Client: The target is a putative glutathione S-transferase from Dikarya: MSLTIHHLHQSSSERVIWLCEELSLPYTLKTYDRVPLLAPEEYKALHPAATSPIIQDITDNGEEITLAESGACIEYISHRHASGRLFLPPTHRCYPDFLFWWHWVNGTFQPTLGRAMMARMAGLGEENLMVRLGAERMRRALAMLDERLRAEEWLAGEEFSVADVMLVFSLTTMRYFFAYGLGEFEGILGYLGRVGSREAYRRAMERADPGMELVLGADAPLGKSLM

The starting design is a 92-residue minibinder: MKTRVFGKVAVMSKLPIEEAEMLANYRLRKLVEMGFDKNEANFLFLRIIEAAAEGRPRAFETKNGDVVVIEPKEGGRVILTLMTREEYERLR

Predicted complex (target, then binder):
């Protein structure tokens, strides 16, 4: 195995670094600076999707694979190199819950946040009905997540899983881009405390973005105006 | 206390994508020259865009404990003032 992670500074590719640290897998890390908010041309050239993450692997028989998409990268690495560790198998009691949350993060939660972020960047205010509807969808998503994380130690239940690996970026580093608060969500805040206590997470974040303040609390960086 | 005119945010939306990226890079460099940490300057750029869109001044505590005040002005210009926390409290 010759796994390379192409990490865009302060981006979702931190998920893949974290996965490898949790699985104790060796990897080569190549890092790229933003320009200023977007990926540099050399990063975009790695894959037609031009998005983060991107990984490259050289298999035992010499085949070179280039893969994008957080979920695809996580599935590939876990199944090909870790015997499916951190996925809950179909025979697991919590498998239906795991399926819902694993797919919900990428298919519902991240897009909900993305739409809200784009509306804010476009300068659309609360007078716009679509902004208010999007804000309500975001609030409901956070409330549902908060209730889950008050009831369960990890997103899929008692066991830490790839569902957590997928989720945490949207609650943490993404808040540098889209500043939103978590002050009313005690379940989420408790969960982020548990995540922050994981040595693999701390190693991954230090490797990914040395010196970056981890966004594990209620307030987003540059998120709360003093006026 | 350092003050810098960021310029019109809306000008970037009228440029071809490559030219908008070049202007954004120039503006990021100016923020770093002003004294911001490189990573923080990157995300401050987003806060400037948001403040210009809202038309209201905002103030944020920086990584180093200083305060940046973002003031949108008529014509779409934005003025940035970086000051110590003590300086900010005296002006409030």
């Amino acid at each position: 195995m010759s796994l390379t992670i192409h990490h865009l500074h302060q981006s979702s590719s931190e998920r893949v670094i974290w996965l490898c640290e949790e699985l104790s897998l060796p990897y080569t890390l190549k890092t790229y600076d933003r320009v200023p908010l977007l990926a540099p041309e050399e990063y975009k050239a790695l894959h037609p999707a031009a998005t983060s993450p991107i990984i490259q692997d050289i298999t035992d028989n010499g085949e070179e694979i280039t893969l994008a998409e957080s979920g695809a990268c996580i599935e590939y690495i876990s199944h090909r190199h870790a015997s499916g560790r951190l996925f809950l198998p179909p025979t697991h009691r919590c498998y239906p819950d795991f399926l819902f949350w694993w797919h919900w993060v990428n298919g519902t939660f991240q897009p909900t946040l993305g739409r809200a972020m784009m509306a804010r960047m476009a300068g659309l205010g609360e007078e716009n009905l679509m902004v208010r509807l999007g804000a309500e969808r975001m609030r409901r998503a956070l409330a549902m997540l908060d209730e889950r994380l008050r009831a369960e130690e990890w997103l899929a239940g008692e066991e830490f899983s790839v569902a957590d690996v997928m989720l945490v970026f949207s609650l943490t580093t993404m808040r540098y881009f889209f500043a939103y608060g978590l002050g009313e969500f005690e379940g989420i805040l408790g969960y982020l405390g548990r995540v922050g206590s994981r040595e693999a997470y701390r190693r991954a974040m230090e490797r990914a973005d040395p010196g970056m303040e981890l966004v594990l609390g209620a307030d987003a960086p540059l998120g709360k105006s003093l006026m | 206390m350092k003050t810098r005119v960021f310029g019109k945010v809306a000008v970037m939306s009228k440029l071809p994508i490559e030219e908008a990226e070049m202007l954004a890079n120039y503006r990021l460099r100016k923020l770093v020259e002003m004294g911001f940490d490189k990573n923080e300057a990157n995300f401050l750029f987003l806060r400037i865009i948001e403040a210009a869109a809202e038309g209201r001044p905002r103030a944020f505590e920086t990584k180093n404990g200083d305060v940046v005040v973002i003031e949108p002005k008529e014509g779409g210009r934005v003025i940035l003032t970086l000051m110590t926390r003590e300086e900010y409290e005296r002006l409030r």

How does it sit?

Consultant: All structures and binding outcomes here are computed, not measured. The binder's second helix lays Phe43 and Leu46 against target Phe177, and Asn42 and Phe45 against target Leu37. Its first helix meets the target loop around Pro36, while its second strand follows the target's tail, with Ala59 hydrogen bonding to target Ser225 and Leu226.

Client: What does the first step, the binder edits N25R and N42H, do?

Consultant: Computed binding goes down sharply. Both asparagines rested on target Pro36, with Asn42 bonding to its backbone, and now the binder has no reliable placement. The larger side chains may crowd that loop.

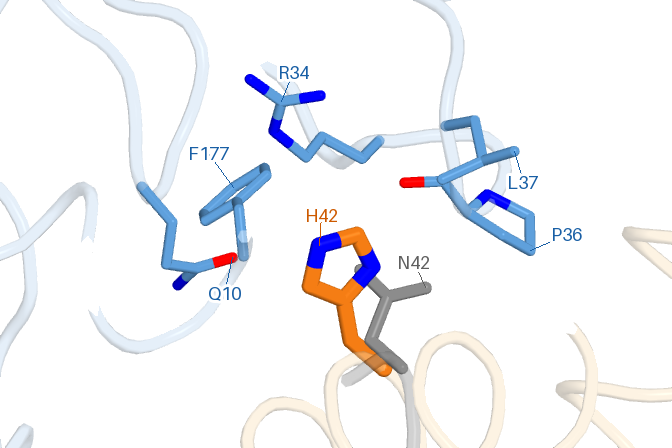
N42H near target Pro36 and Leu37, with the old side chain gray, the new one orange and target residues blue. Here and below, any dashes link polar atoms that lie close in one sampled model; the description keeps to bonds found in a majority of the models.

Client: And L44K with R92L?

Consultant: The pair is predicted to impair binding severely, leaving no credible complex. Both original residues only grazed the target's tail, so their contacts don't explain the loss.

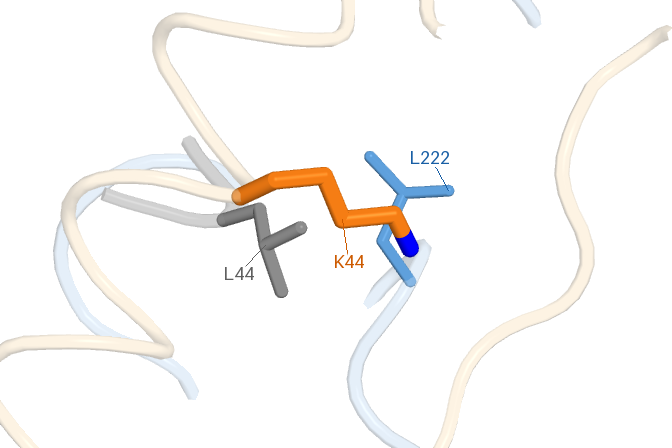
L44K beside target Leu222.

Client: What about F43N and Y88L?

Consultant: Computed binding is about level, and the start remains the incumbent. Binder Asn43 keeps target Tyr176 but gives up Gln10 and Phe177, while binder Leu88 retains little of the tyrosine's contact with the tail. Why these losses cost so little is unclear.

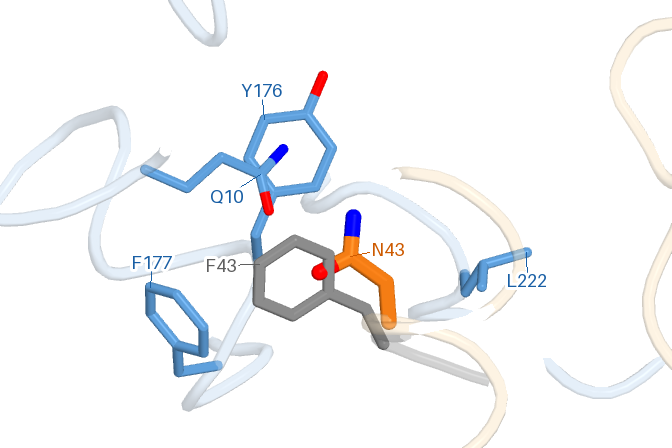
F43N near target Gln10, Tyr176 and Phe177.

Client: How do F43Y and A59I fare?

Consultant: They are far inferior by the score, with no dependable docking. A branched residue at binder position 59 might disturb the backbone pairing with target Leu226, but this step cannot separate the edits.

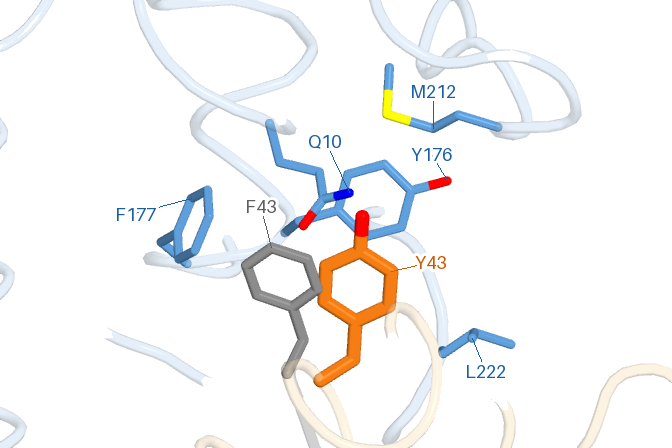
F43Y among target Gln10, Tyr176, Phe177 and Met212.

Client: And F45Y with A59Y?

Consultant: This step is predicted to weaken binding greatly. Binder Phe45 lay against target Leu37 and binder Ala59 against target Met227; with tyrosines there, no convincing arrangement emerges. Either site may lack room.

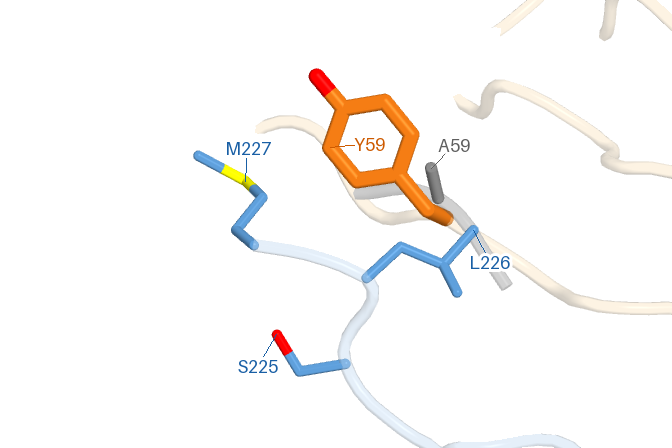
A59Y beside target Ser225, Leu226 and Met227.

Client: Suppose A59Y comes with I49V instead?

Consultant: Computed binding again plunges, and the placement is uncertain. Binder Ile49 only brushed target Met121, so suspicion falls on bulk at position 59, although that edit is never tested alone.

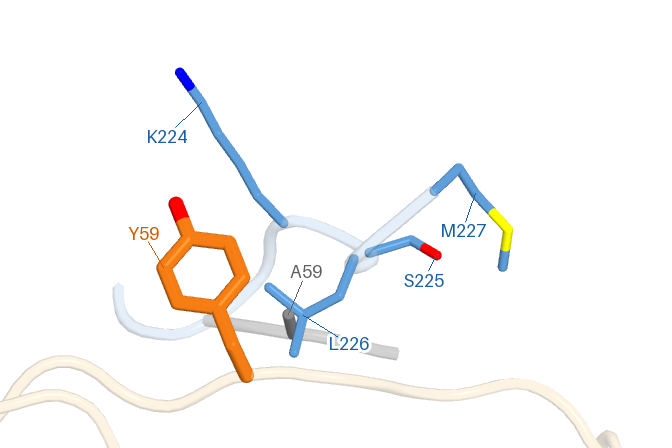
A59Y along target Lys224 to Met227.

Client: What happens with F43Y and A53L?

Consultant: The pair is predicted to improve binding and becomes the incumbent. Binder Tyr43 keeps the ring's contacts and adds a hydrogen bond to target Gln10. Binder Leu53 reaches target Met121 as well as Gly123, plausibly burying more nonpolar surface. Since tyrosine is tolerated here, A59I looks the likelier cause of the earlier drop.

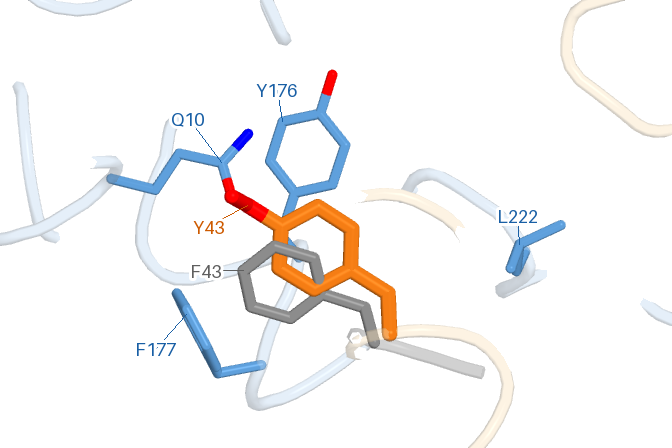
F43Y with target Gln10, Tyr176 and Phe177.

Client: On that incumbent, what do N39D and E40D do?

Consultant: They are predicted to impair binding badly, and no trustworthy complex forms. Binder Asn39 touched target Gln10, while binder Glu40 skimmed target Leu222. A new charge at position 39 may be costly to bury.

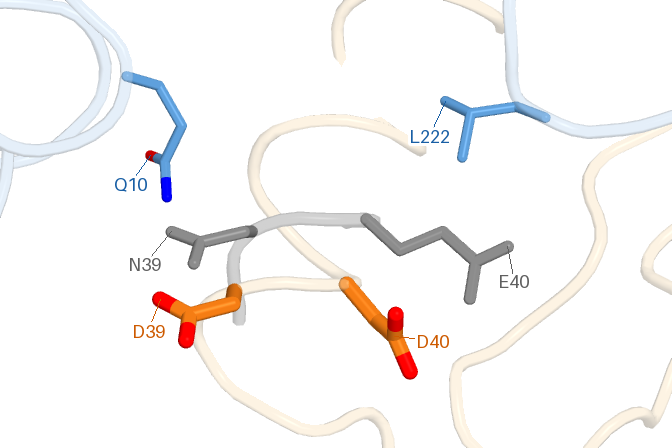
N39D and E40D near target Gln10 and Leu222.

Client: And R47Q with P57D?

Consultant: By the score, this is far inferior, and the binder finds no settled position. Its Arg47 bonded to the backbone of target Tyr176 and Phe177, and its Pro57 lay on target Met227. Glutamine may fall short of that backbone, and aspartate is a poor partner for methionine.

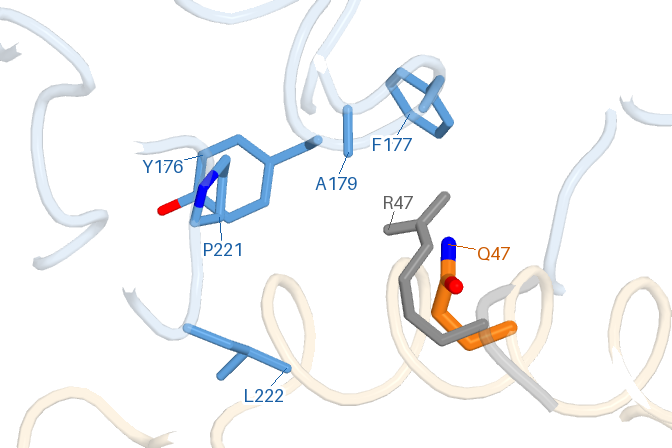
R47Q near target Tyr176, Phe177 and Leu222.

Client: What about F60S and E61I?

Consultant: Computed binding goes down. Binder Phe60 covered target Leu222 through Ser225. Serine covers less but bonds to that stretch's backbone, and binder Ile61 meets target Leu226. These gains apparently cannot replace the broad ring.

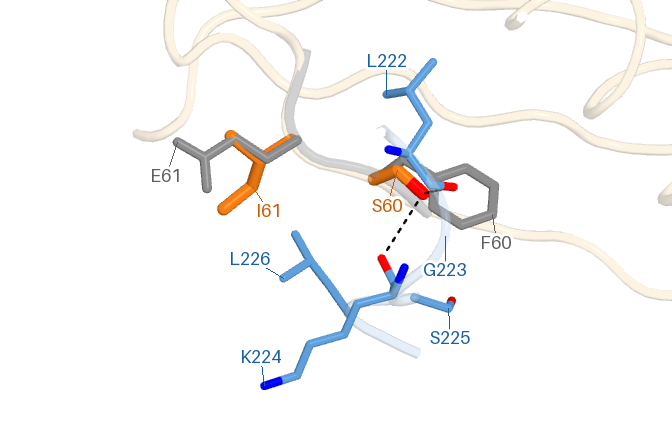
F60S and E61I along target Leu222 to Leu226.

Client: How do N39I and A51V fare?

Consultant: They are superior by the score, and both carry forward. Binder Ile39 keeps target Gln10 and adds Tyr176 and Met212, which suit a nonpolar side chain. Binder Tyr43 now bonds to the backbone of target Pro221. Binder Val51 makes no lasting contact, so N39I is the likelier contributor, though unproven.

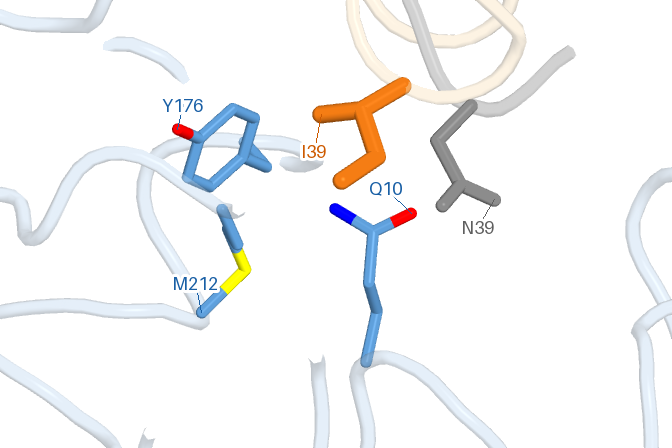
N39I among target Gln10, Tyr176 and Met212.

Client: And V32I with L44V?

Consultant: Computed binding falls steeply. Binder position 32 stays off the interface, and Val44 still meets target Leu222 as leucine did. Binder Arg47 loses its bond to target Phe177, suggesting a shifted helix, but the contacts hardly explain so large a drop.

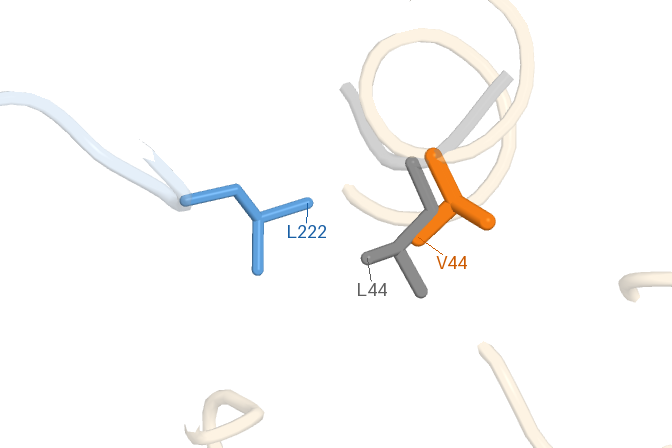
L44V beside target Leu222.

Client: What do Y43N and K63E do?

Consultant: They are predicted to weaken binding considerably. Binder Asn43 keeps the bond to target Pro221 but loses packing there and on Ala179, while binder Glu63 sits near the like charge of target Glu213. Asparagine at 43 was tolerated in an earlier pair, so repulsion may matter, or the ring may count for more in this incumbent.

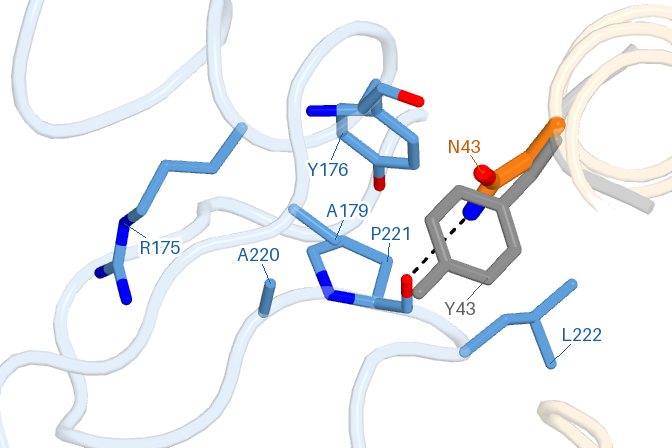
Y43N near target Tyr176, Ala179, Pro221 and Leu222.

Client: What about N42D and F45D?

Consultant: The result is much inferior by the score. Binder position 42 remains marginal, and Asp45 loses the ring's contact with target Leu37. Two carboxylates probably suit this nonpolar patch poorly.

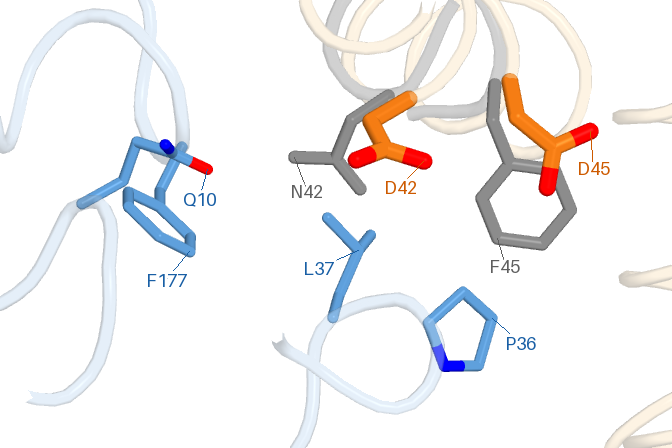
N42D and F45D near target Pro36 and Leu37.

Client: And E61D with V69S?

Consultant: This step is predicted to impair binding. Binder Asp61 settles against target Leu226, but binder Ser69 largely gives up valine's contact with target Met227. Binder Tyr43 also trades its bond to target Pro221 for one to Gln10. Lost nonpolar cover on the tail is a plausible cause.

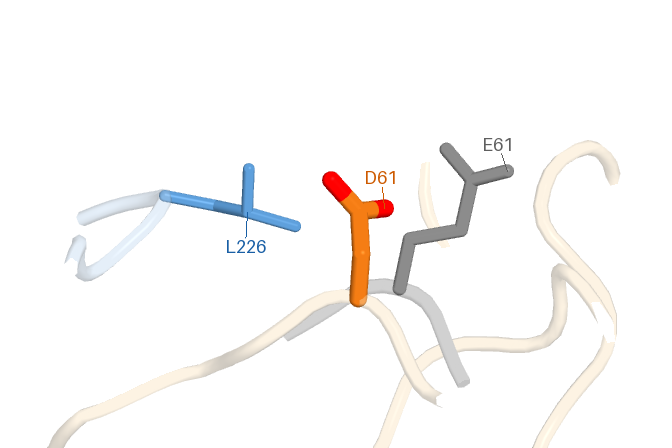
E61D beside target Leu226.

Client: What happens with R4I and F45R?

Consultant: Computed binding goes up, making this the incumbent. Binder Arg45 lies against target Pro36, where phenylalanine met Leu37, and binder Ala24 and Glu21 pick up target Leu37 and Leu38. Arginine's long stem may pack while its charge stays in water. Binder position 4 has no stable contact either way, though an effect through the fold is possible.

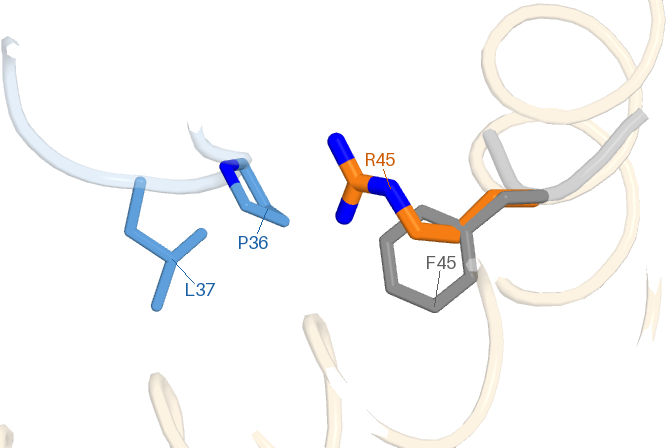
F45R beside target Pro36 and Leu37.

Client: And L46A with A59G?

Consultant: They are predicted to weaken binding drastically, with no believable docking. Alanine probably leaves a gap where binder Leu46 met target Phe177, and glycine may loosen the strand paired with the tail.

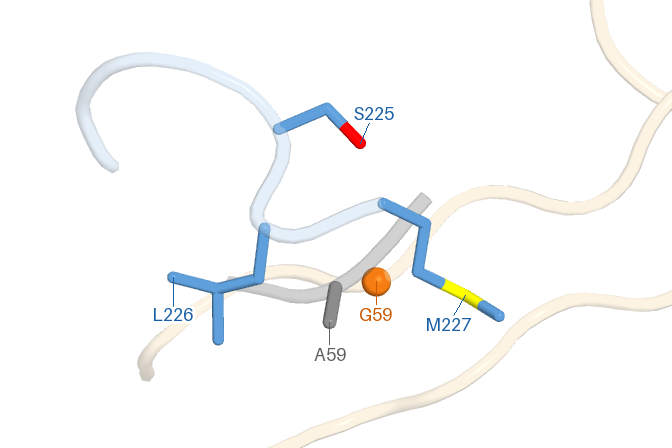
A59G beside target Ser225, Leu226 and Met227.

Client: Which design comes out best overall?

Consultant: The one carrying R4I, N39I, F43Y, F45R, A51V and A53L. It is far superior to the start by the score, with a confidently predicted interface: MKTIVFGKVAVMSKLPIEEAEMLANYRLRKLVEMGFDKIEANYLRLRIIEVALEGRPRAFETKNGDVVVIEPKEGGRVILTLMTREEYERLR

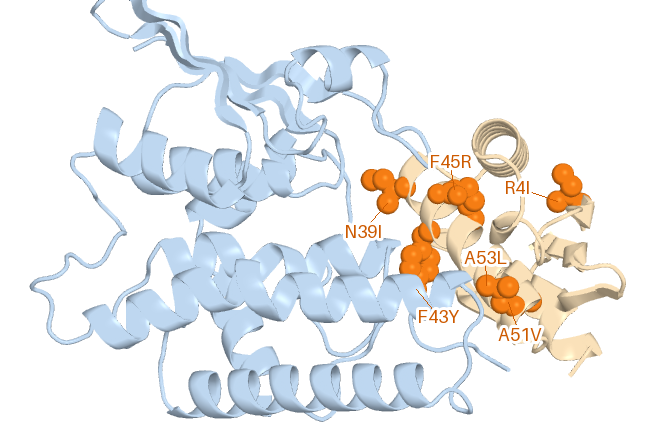
The final complex, with the target pale blue, the binder pale orange and side chains that differ from the start as orange spheres.

Client: So what does this target want from a binder?

Consultant: The predictions favor a largely nonpolar face on the binder's second helix: isoleucine at 39 and tyrosine at 43 around target Tyr176, and leucines at 44, 46 and 53 for target Leu222, Phe177 and Met121 respectively. Long charged residues flank it, with binder Arg45 on target Pro36 and binder Arg47 bonding to the backbone of target Phe177. Binder Lys38 and Glu50 form salt bridges with target Asp33 and Arg120. Along the target's tail, the favored binder has alanine at 59 for backbone pairing and a broad ring at 60.

Because the edits come in pairs, individual blame is tentative. Still, the predictions favor avoiding bulk or glycine at binder position 59, shorter side chains at 44, 46, 47 and 60, serine at 69, and acidic residues at 39, 42, 45, 57 and 63.